Designing a minibinder against a Pedobacter DUF2116 zinc-ribbon protein

An exposed β-strand edge poses a double chemical problem: a partner must satisfy its backbone hydrogen bonds while fitting the side chains that project on either side. In this target, a DUF2116 family Zn-ribbon domain-containing protein from Pedobacter, those side chains mix aliphatic and aromatic groups with lysines. Every structure and binding effect described here is computed rather than measured.

Target sequence: MTSTSEQQQEKPTCNYCGKKLYGREGKKYCNVDCKNNYNSRIRSELRSKENEFLPDAFSKIRVNYRILNNYKDQFEKSNLIYVEKEDILKLGFNTQYCIKAYIDDKKILWKNCHDYSWSEYEGSIAIRYGMYYWM

Starting binder, 82 residues: SIQDVVDRLMDILDAMDDDDDKDDLIEELSRAVTREFGAEVEREDDGGLLFITIGIPLEDMFEFIEPFLERFLRRHPEFRRR

Predicted starting complex, target first:
């Protein structure tokens, strides 16, 4: 295993193109174009990392909330319902993505998405509708 | 399973008589999950635990918590239950 290219940066070089820099102390770029290209690349790299991570999480949370809303009419007489786990998973529900999670004093793990929370059992999911103090 | 880790964590907390010991464990856990995931854990007034986890699959976090609890119990065997 060899690592070679990183050791070639001992002299002052342009942050973008890598050519040797001549002129004033502290010069970082050959010219304005190199400066602009470097800044554009840095912004693009930062945006790319954010886009790998944040959109996926938000998408899953958004999908979960839409699925939970499908059950809203079932909460007319009770703020707690039970659904078959297989049924809600087929709709695309991702039980691992939520905004907050809360372990209550009865050791029940509640996962939360805005005004819904849910707890998982072997074959079913309990869904609560309503805001609680920890939400 | 996640529930197994939840049960183990709460059993350790139940074995502690002193709220200062409970607060110390949760503070240490919170620092560990913040360092690893950017998440937070707080102990609530009712004894429950609040996790702030946006953007983290919960399975990954609780897989990390399990060995954390085992290391904690090796340092503090007085809180181990069987």
């Amino acid at each position: 295993m060899t690592s070679t290219s990183e050791q070639q940066q001992e002299k002052p070089t342009c942050n973008y193109c890598g050519k040797k820099l001549y002129g004033r102390e502290g010069k970082k770029y050959c010219n304005v174009d190199c400066k602009n290209n470097y800044n554009s690349r840095i912004r693009s790299e930062l945006r790319s990392k954010e886009n790998e991570f944040l959109p996926d999480a938000f998408s899953k949370i958004r999908v979960n909330y839409r699925i939970l809303n499908n059950y809203k009419d079932q909460f007319e007489k009770s703020n707690l319902i039970y659904v078959e786990k297989e049924d809600i998973l087929k709709l695309g529900f991702n039980t691992q993505y939520c905004i907050k999670a809360y372990i209550d004093d009865k050791k029940i793990l509640w996962k939360n998405c805005h005004d819904y929370s849910w707890s998982e059992y072997e074959g079913s999911i309990a869904i609560r509708y309503g805001m609680y103090y920890w939400m | 399973s996640i529930q197994d880790v939840v049960d183990r964590l709460m059993d350790i907390l139940d074995a502690m008589d002193d709220d200062d010991d409970k607060d110390d464990l949760i503070e240490e856990l919170s620092r560990a999950v913040t360092r690893e995931f950017g998440a937070e854990v707080e102990r609530e007034d009712d004894g429950g635990l609040l996790f702030i986890t946006i953007g983290i699959p919960l399975e990954d976090m609780f897989e990390f918590i399990e060995p954390f609890l085992e290391r904690f119990l090796r340092r503090h065997p007085e809180f181990r239950r069987r």

In the starting model, the binder's second strand pairs with target Ala101 and Ile103. Its first helix lies against target Ile103 and Lys107, and its third helix begins beside target Gln96. Each step mutates the incumbent, the best design so far, and mutations carry forward only where stated.

1. I2H with E59M is predicted to impair binding severely. Binder Ile2, in the first helix, only grazes target Gln96 and Leu109, while Glu59, in the third, rests on Gln96 and hydrogen-bonds to it through its own backbone. The variant cannot be placed reliably on the target, and these modest contacts do not explain so large a loss.

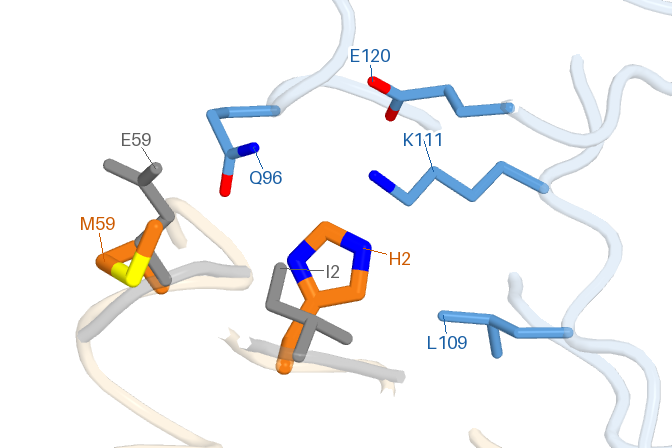
E59M and I2H near target Gln96, Leu109, Lys111 and Glu120, with old side chains gray, new ones orange and target residues blue. These views use one predicted model apiece and draw its polar contacts as dashes; a bond that most other predictions lack is treated as absent in the text.

2. D11P with F51Y is also predicted to impair binding greatly, leaving no dependable pose. Binder Asp11 normally forms a salt bridge with target Lys107, and Phe51 pairs with target Ala101 while lying against it and Ile103. Proline may distort the first helix as well as removing the charge, and tyrosine may bury an unsatisfied hydroxyl. Either could be responsible.

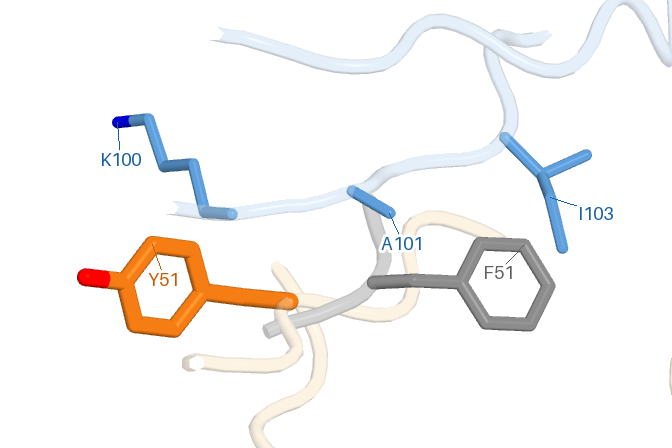
F51Y beside target Lys100, Ala101 and Ile103.

3. E44M is predicted to improve binding and is carried forward. On the binder's first strand, glutamate touches target Tyr102, whereas methionine reaches Tyr133 as well, although binder Leu50 loses touch with Tyr102. A flexible, nonpolar thioether probably suits these rings better than a carboxylate does.

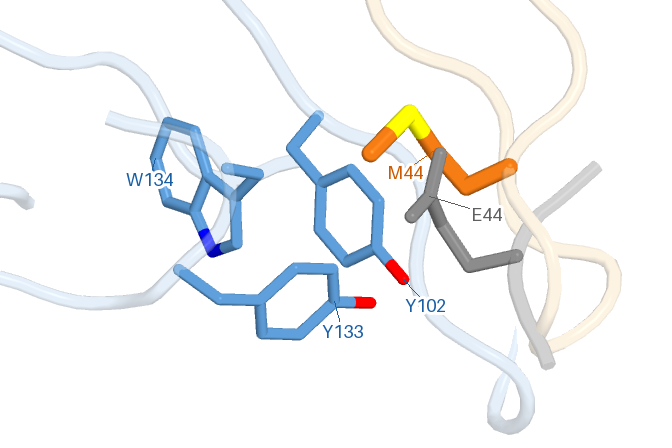
E44M beside target Tyr102, Tyr133 and Trp134.

4. R35E with M44E impairs predicted binding. Binder position 35, in the second helix, has no lasting target contact with either charge. Restoring Glu44 gives up target Tyr133, so undoing the previous gain is the simplest reading.

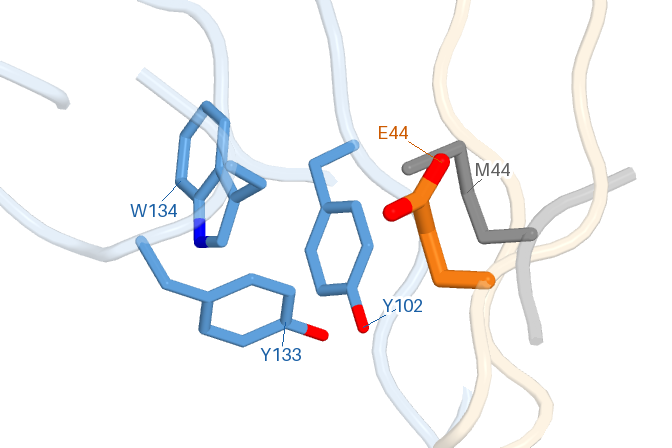
M44E beside target Tyr102, Tyr133 and Trp134.

5. Q3W with E36D is predicted to impair binding. In the binder's first helix, Gln3 hydrogen-bonds to the backbone of target Lys107, while tryptophan merely brushes that residue, Leu109 and Glu120. The indole may find no pocket, but binder Asp36, away from the interface, could also cost some helix stability.

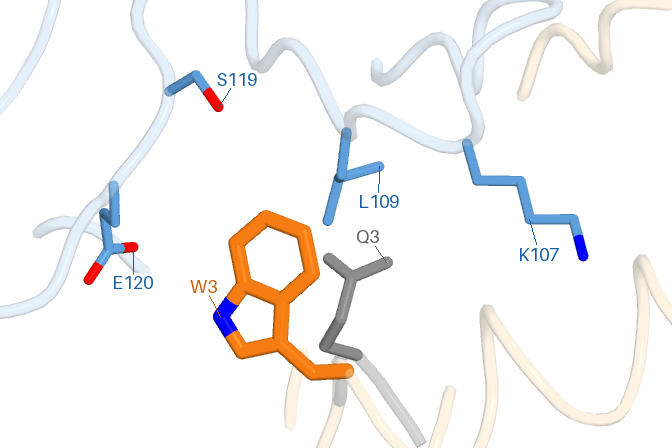
Q3W near target Lys107, Leu109, Ser119 and Glu120.

6. Q3N with E36H leaves predicted binding about the same, and the incumbent stays. The shorter Asn3 loses the bond to target Lys107, and binder position 36 remains out of contact. That bond seems dispensable, though added packing by binder Leu50 and Leu58 may compensate.

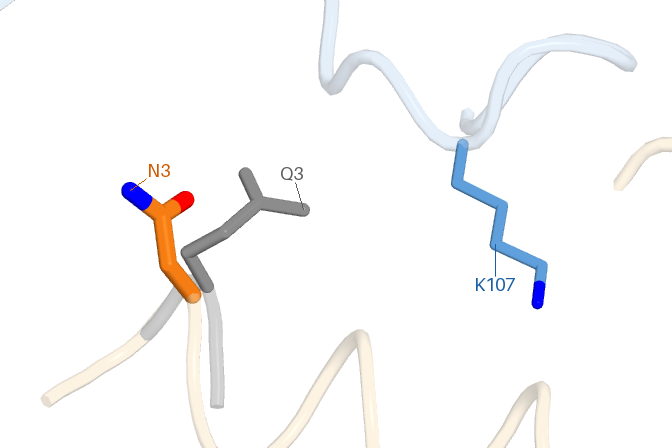
Q3N near target Lys107.

7. Combining L50A and T53V is predicted to impair binding sharply. On the binder's second strand, Leu50 lies against target Lys100 and Trp134, whereas alanine only skims Ala101 and Tyr102. In the following loop, Val53 keeps the main-chain pairing with target Ile99 but lacks threonine's hydroxyl bonds to the backbone of Cys98 and Ile99. Binder Met44 and Asp46 also lose target Tyr133, suggesting that the whole aromatic patch loosens.

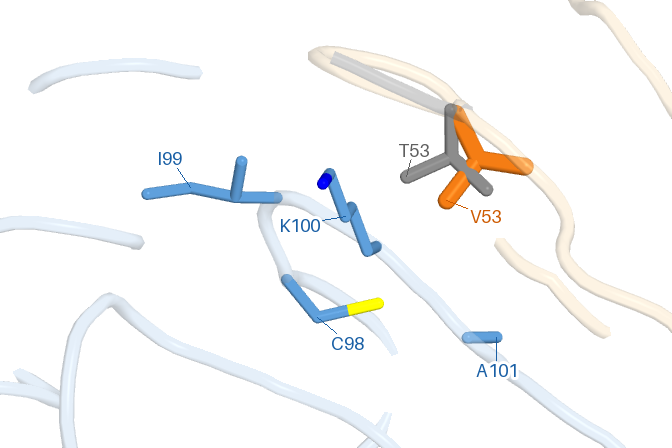
T53V beside target Cys98, Ile99, Lys100 and Ala101.

8. Combining L49V and T53V is predicted to improve binding, and both enter the incumbent. Binder Val49 retains leucine's backbone pairing and packing with target Ile103, and its β-branching may favor the strand. Val53 trades the hydroxyl bonds for packing against target Cys98 and Lys100, and binder Leu50 regains target Tyr102. The gain cannot be assigned to either mutation, but the shared T53V points to L50A as the main liability in step 7.

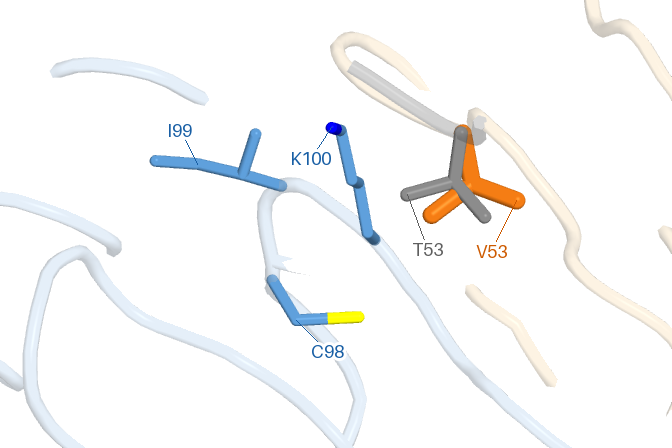
T53V beside target Cys98, Ile99 and Lys100.

9. L50M is predicted to impair binding. Methionine keeps target Lys100 and Tyr102 but loses Trp134, and binder Met44 parts from target Tyr133. Hydrophobicity alone appears insufficient here, with leucine's branched shape probably filling the space better.

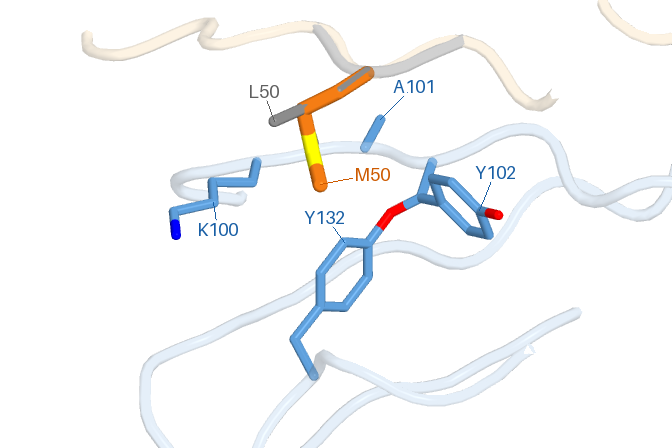
L50M near target Lys100, Ala101, Tyr102 and Tyr132, with the old binder laid onto the new pose.

10. With V6P and L58R, predicted binding is heavily impaired. Binder Leu58, in the third helix, makes a backbone bond with target Gln96 and nestles among Cys98, Ala101 and Lys111. Arginine loses all this and only grazes target Phe53, perhaps because its charge is unwelcome beside the lysine. Binder Pro6 still touches target Ile103 and Leu109 but may disrupt the first helix, so both mutations are suspect.

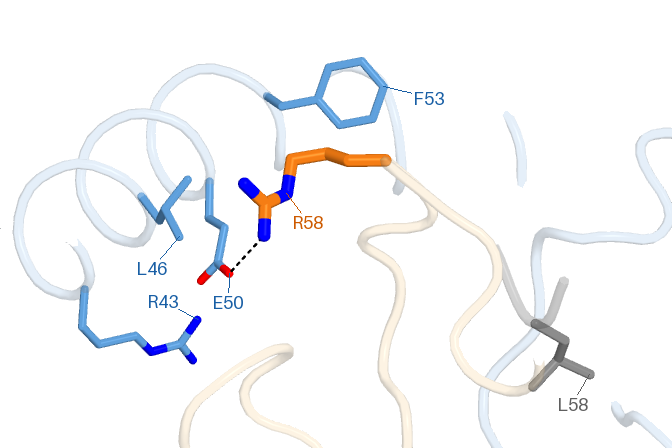
L58R with target Arg43, Leu46, Glu50 and Phe53, the old binder laid onto the new pose.

11. V53T with I54A is predicted to improve binding, and both are kept. Binder Thr53 recovers its bonds to the backbone of target Cys98 and Ile99 while preserving valine's packing. Next door, Ala54 surrenders isoleucine's contacts with target Phe58 and Ile99 and scarcely reaches target Leu54. The restored hydroxyl may outweigh that loss, or the smaller neighbor may let the loop settle.

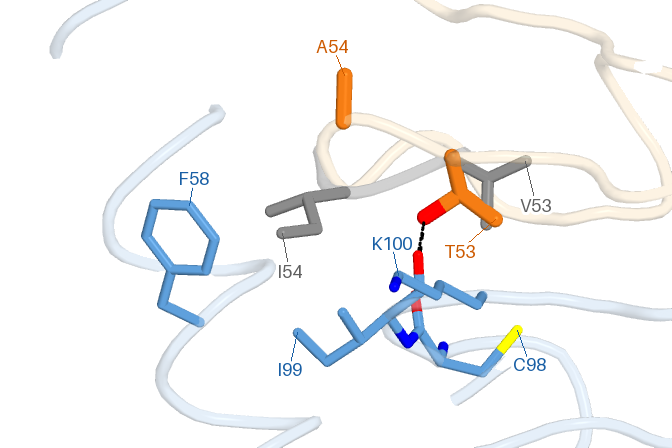
V53T and I54A beside target Phe58, Cys98, Ile99 and Lys100.

12. F51M with L58F is predicted to impair binding severely. Binder Met51 keeps its backbone bond but loses the ring's packing against target Ala101 and Ile103. Phe58 holds leucine's contacts and adds packing with target Gln96 and Leu109, yet binder Leu50 and Thr53 lose contacts. A gap at 51 or crowding at 58 could unseat the strand.

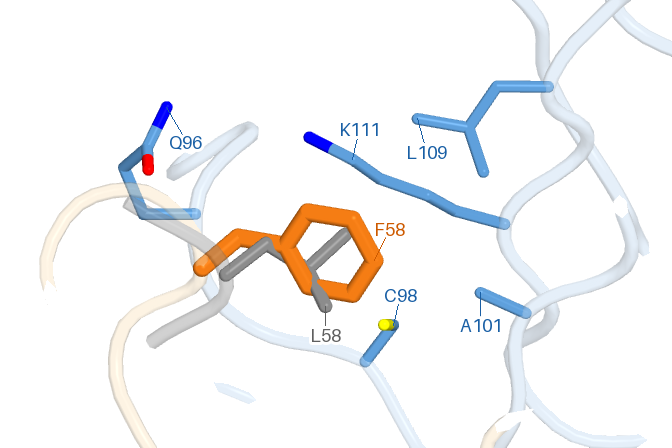
L58F among target Gln96, Cys98, Ala101, Leu109 and Lys111.

13. M44Y makes little difference to predicted binding, so methionine stays. Tyrosine keeps target Tyr102 and Tyr133 and adds Trp134, while binder Ile52 loses target Lys100. Either side chain seems to cover the aromatic patch adequately.

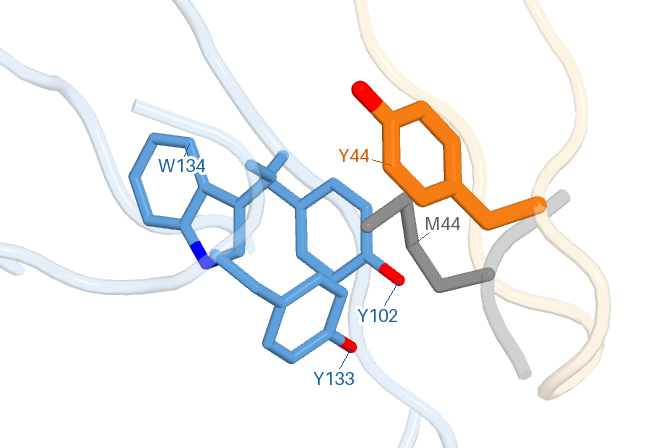
M44Y beside target Tyr102, Tyr133 and Trp134.

14. V6F is predicted to impair binding. Phenylalanine meets target Ile103 and Leu109 just as valine does, but binder Phe51 loses Ile103 and binder Thr53 loses target Lys100. The larger ring probably displaces its neighbors' packing.

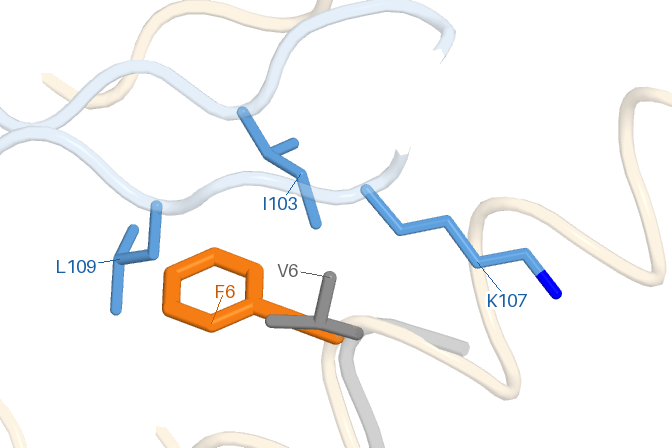
V6F beside target Ile103, Lys107 and Leu109.

15. After Q3E, predicted binding is essentially unchanged, and the incumbent stands. The bond to the backbone of target Lys107 disappears, as expected when an amide donor becomes a carboxylate. A new salt bridge from binder Asp14 to that lysine may offset it.

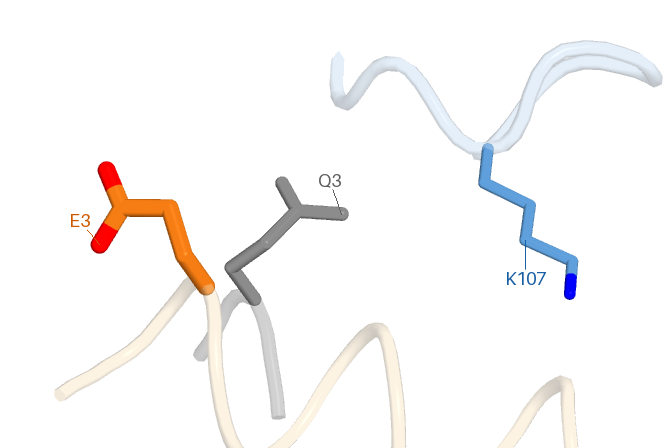
Q3E near target Lys107.

16. Q3N with V49E is predicted to impair binding drastically, and no trustworthy pose emerges. Since Asn3 is tolerated in step 6, suspicion falls on binder Glu49, which would put a charge where valine lies against the nonpolar target Ile103.

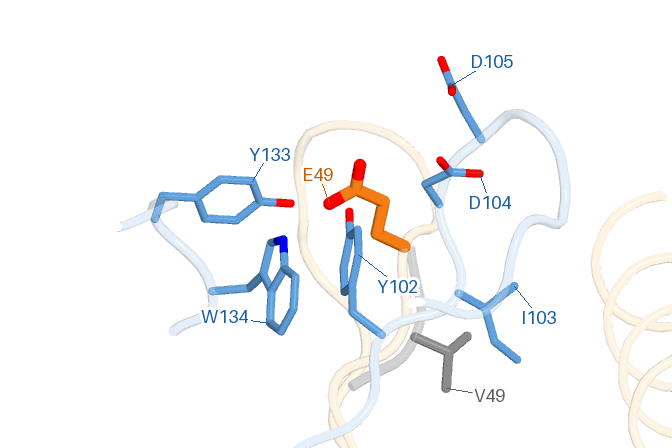
V49E laid onto the earlier design's pose, near target Tyr102, Ile103, Asp104 and Asp105.

17. I52Y is predicted to be roughly neutral for binding and is not adopted. At this position on the binder's second strand, both side chains lean on target Lys100, and the ring finds no additional partner.

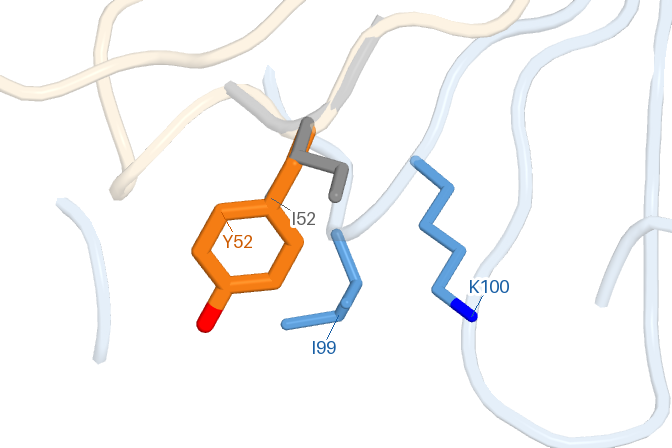
I52Y beside target Ile99 and Lys100.

The best design is the incumbent from step 11, which is predicted to bind far better than the start and has a confidently modelled interface. It carries E44M, L49V and I54A, with position 53 back at threonine.

Final binder: SIQDVVDRLMDILDAMDDDDDKDDLIEELSRAVTREFGAEVERMDDGGVLFITAGIPLEDMFEFIEPFLERFLRRHPEFRRR

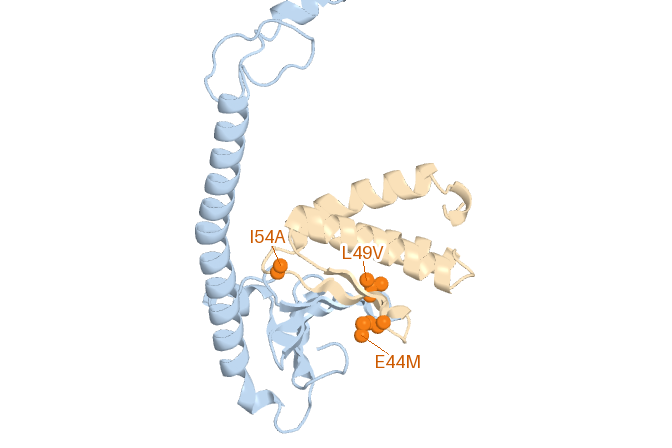
The final complex, with the target pale blue, the binder pale orange and side chains that differ from the start as orange spheres.

The predictions favor a binder whose backbone pairs with target Ile103, Ala101, Ile99 and Gln96 through positions 49, 51, 53 and 58, supported by closely fitted nonpolar side chains. Around target Ile103, they favor compact valines at binder positions 6 and 49 and keeping Phe51. The target's Tyr102, Tyr133 and Trp134 are best served by binder Leu50 and methionine or tyrosine at 44, with Asp46 bonding to the tyrosines. Further along the binder, the preferred combination is Thr53, Ala54 and Leu58, while positions 3 and 52 allow some latitude. The predictions discourage charge at binder positions 44, 49 and 58, shrinking or reshaping Leu50, bulky rings at 3 and 6, and proline in the first helix, though several of these warnings rest on paired mutations.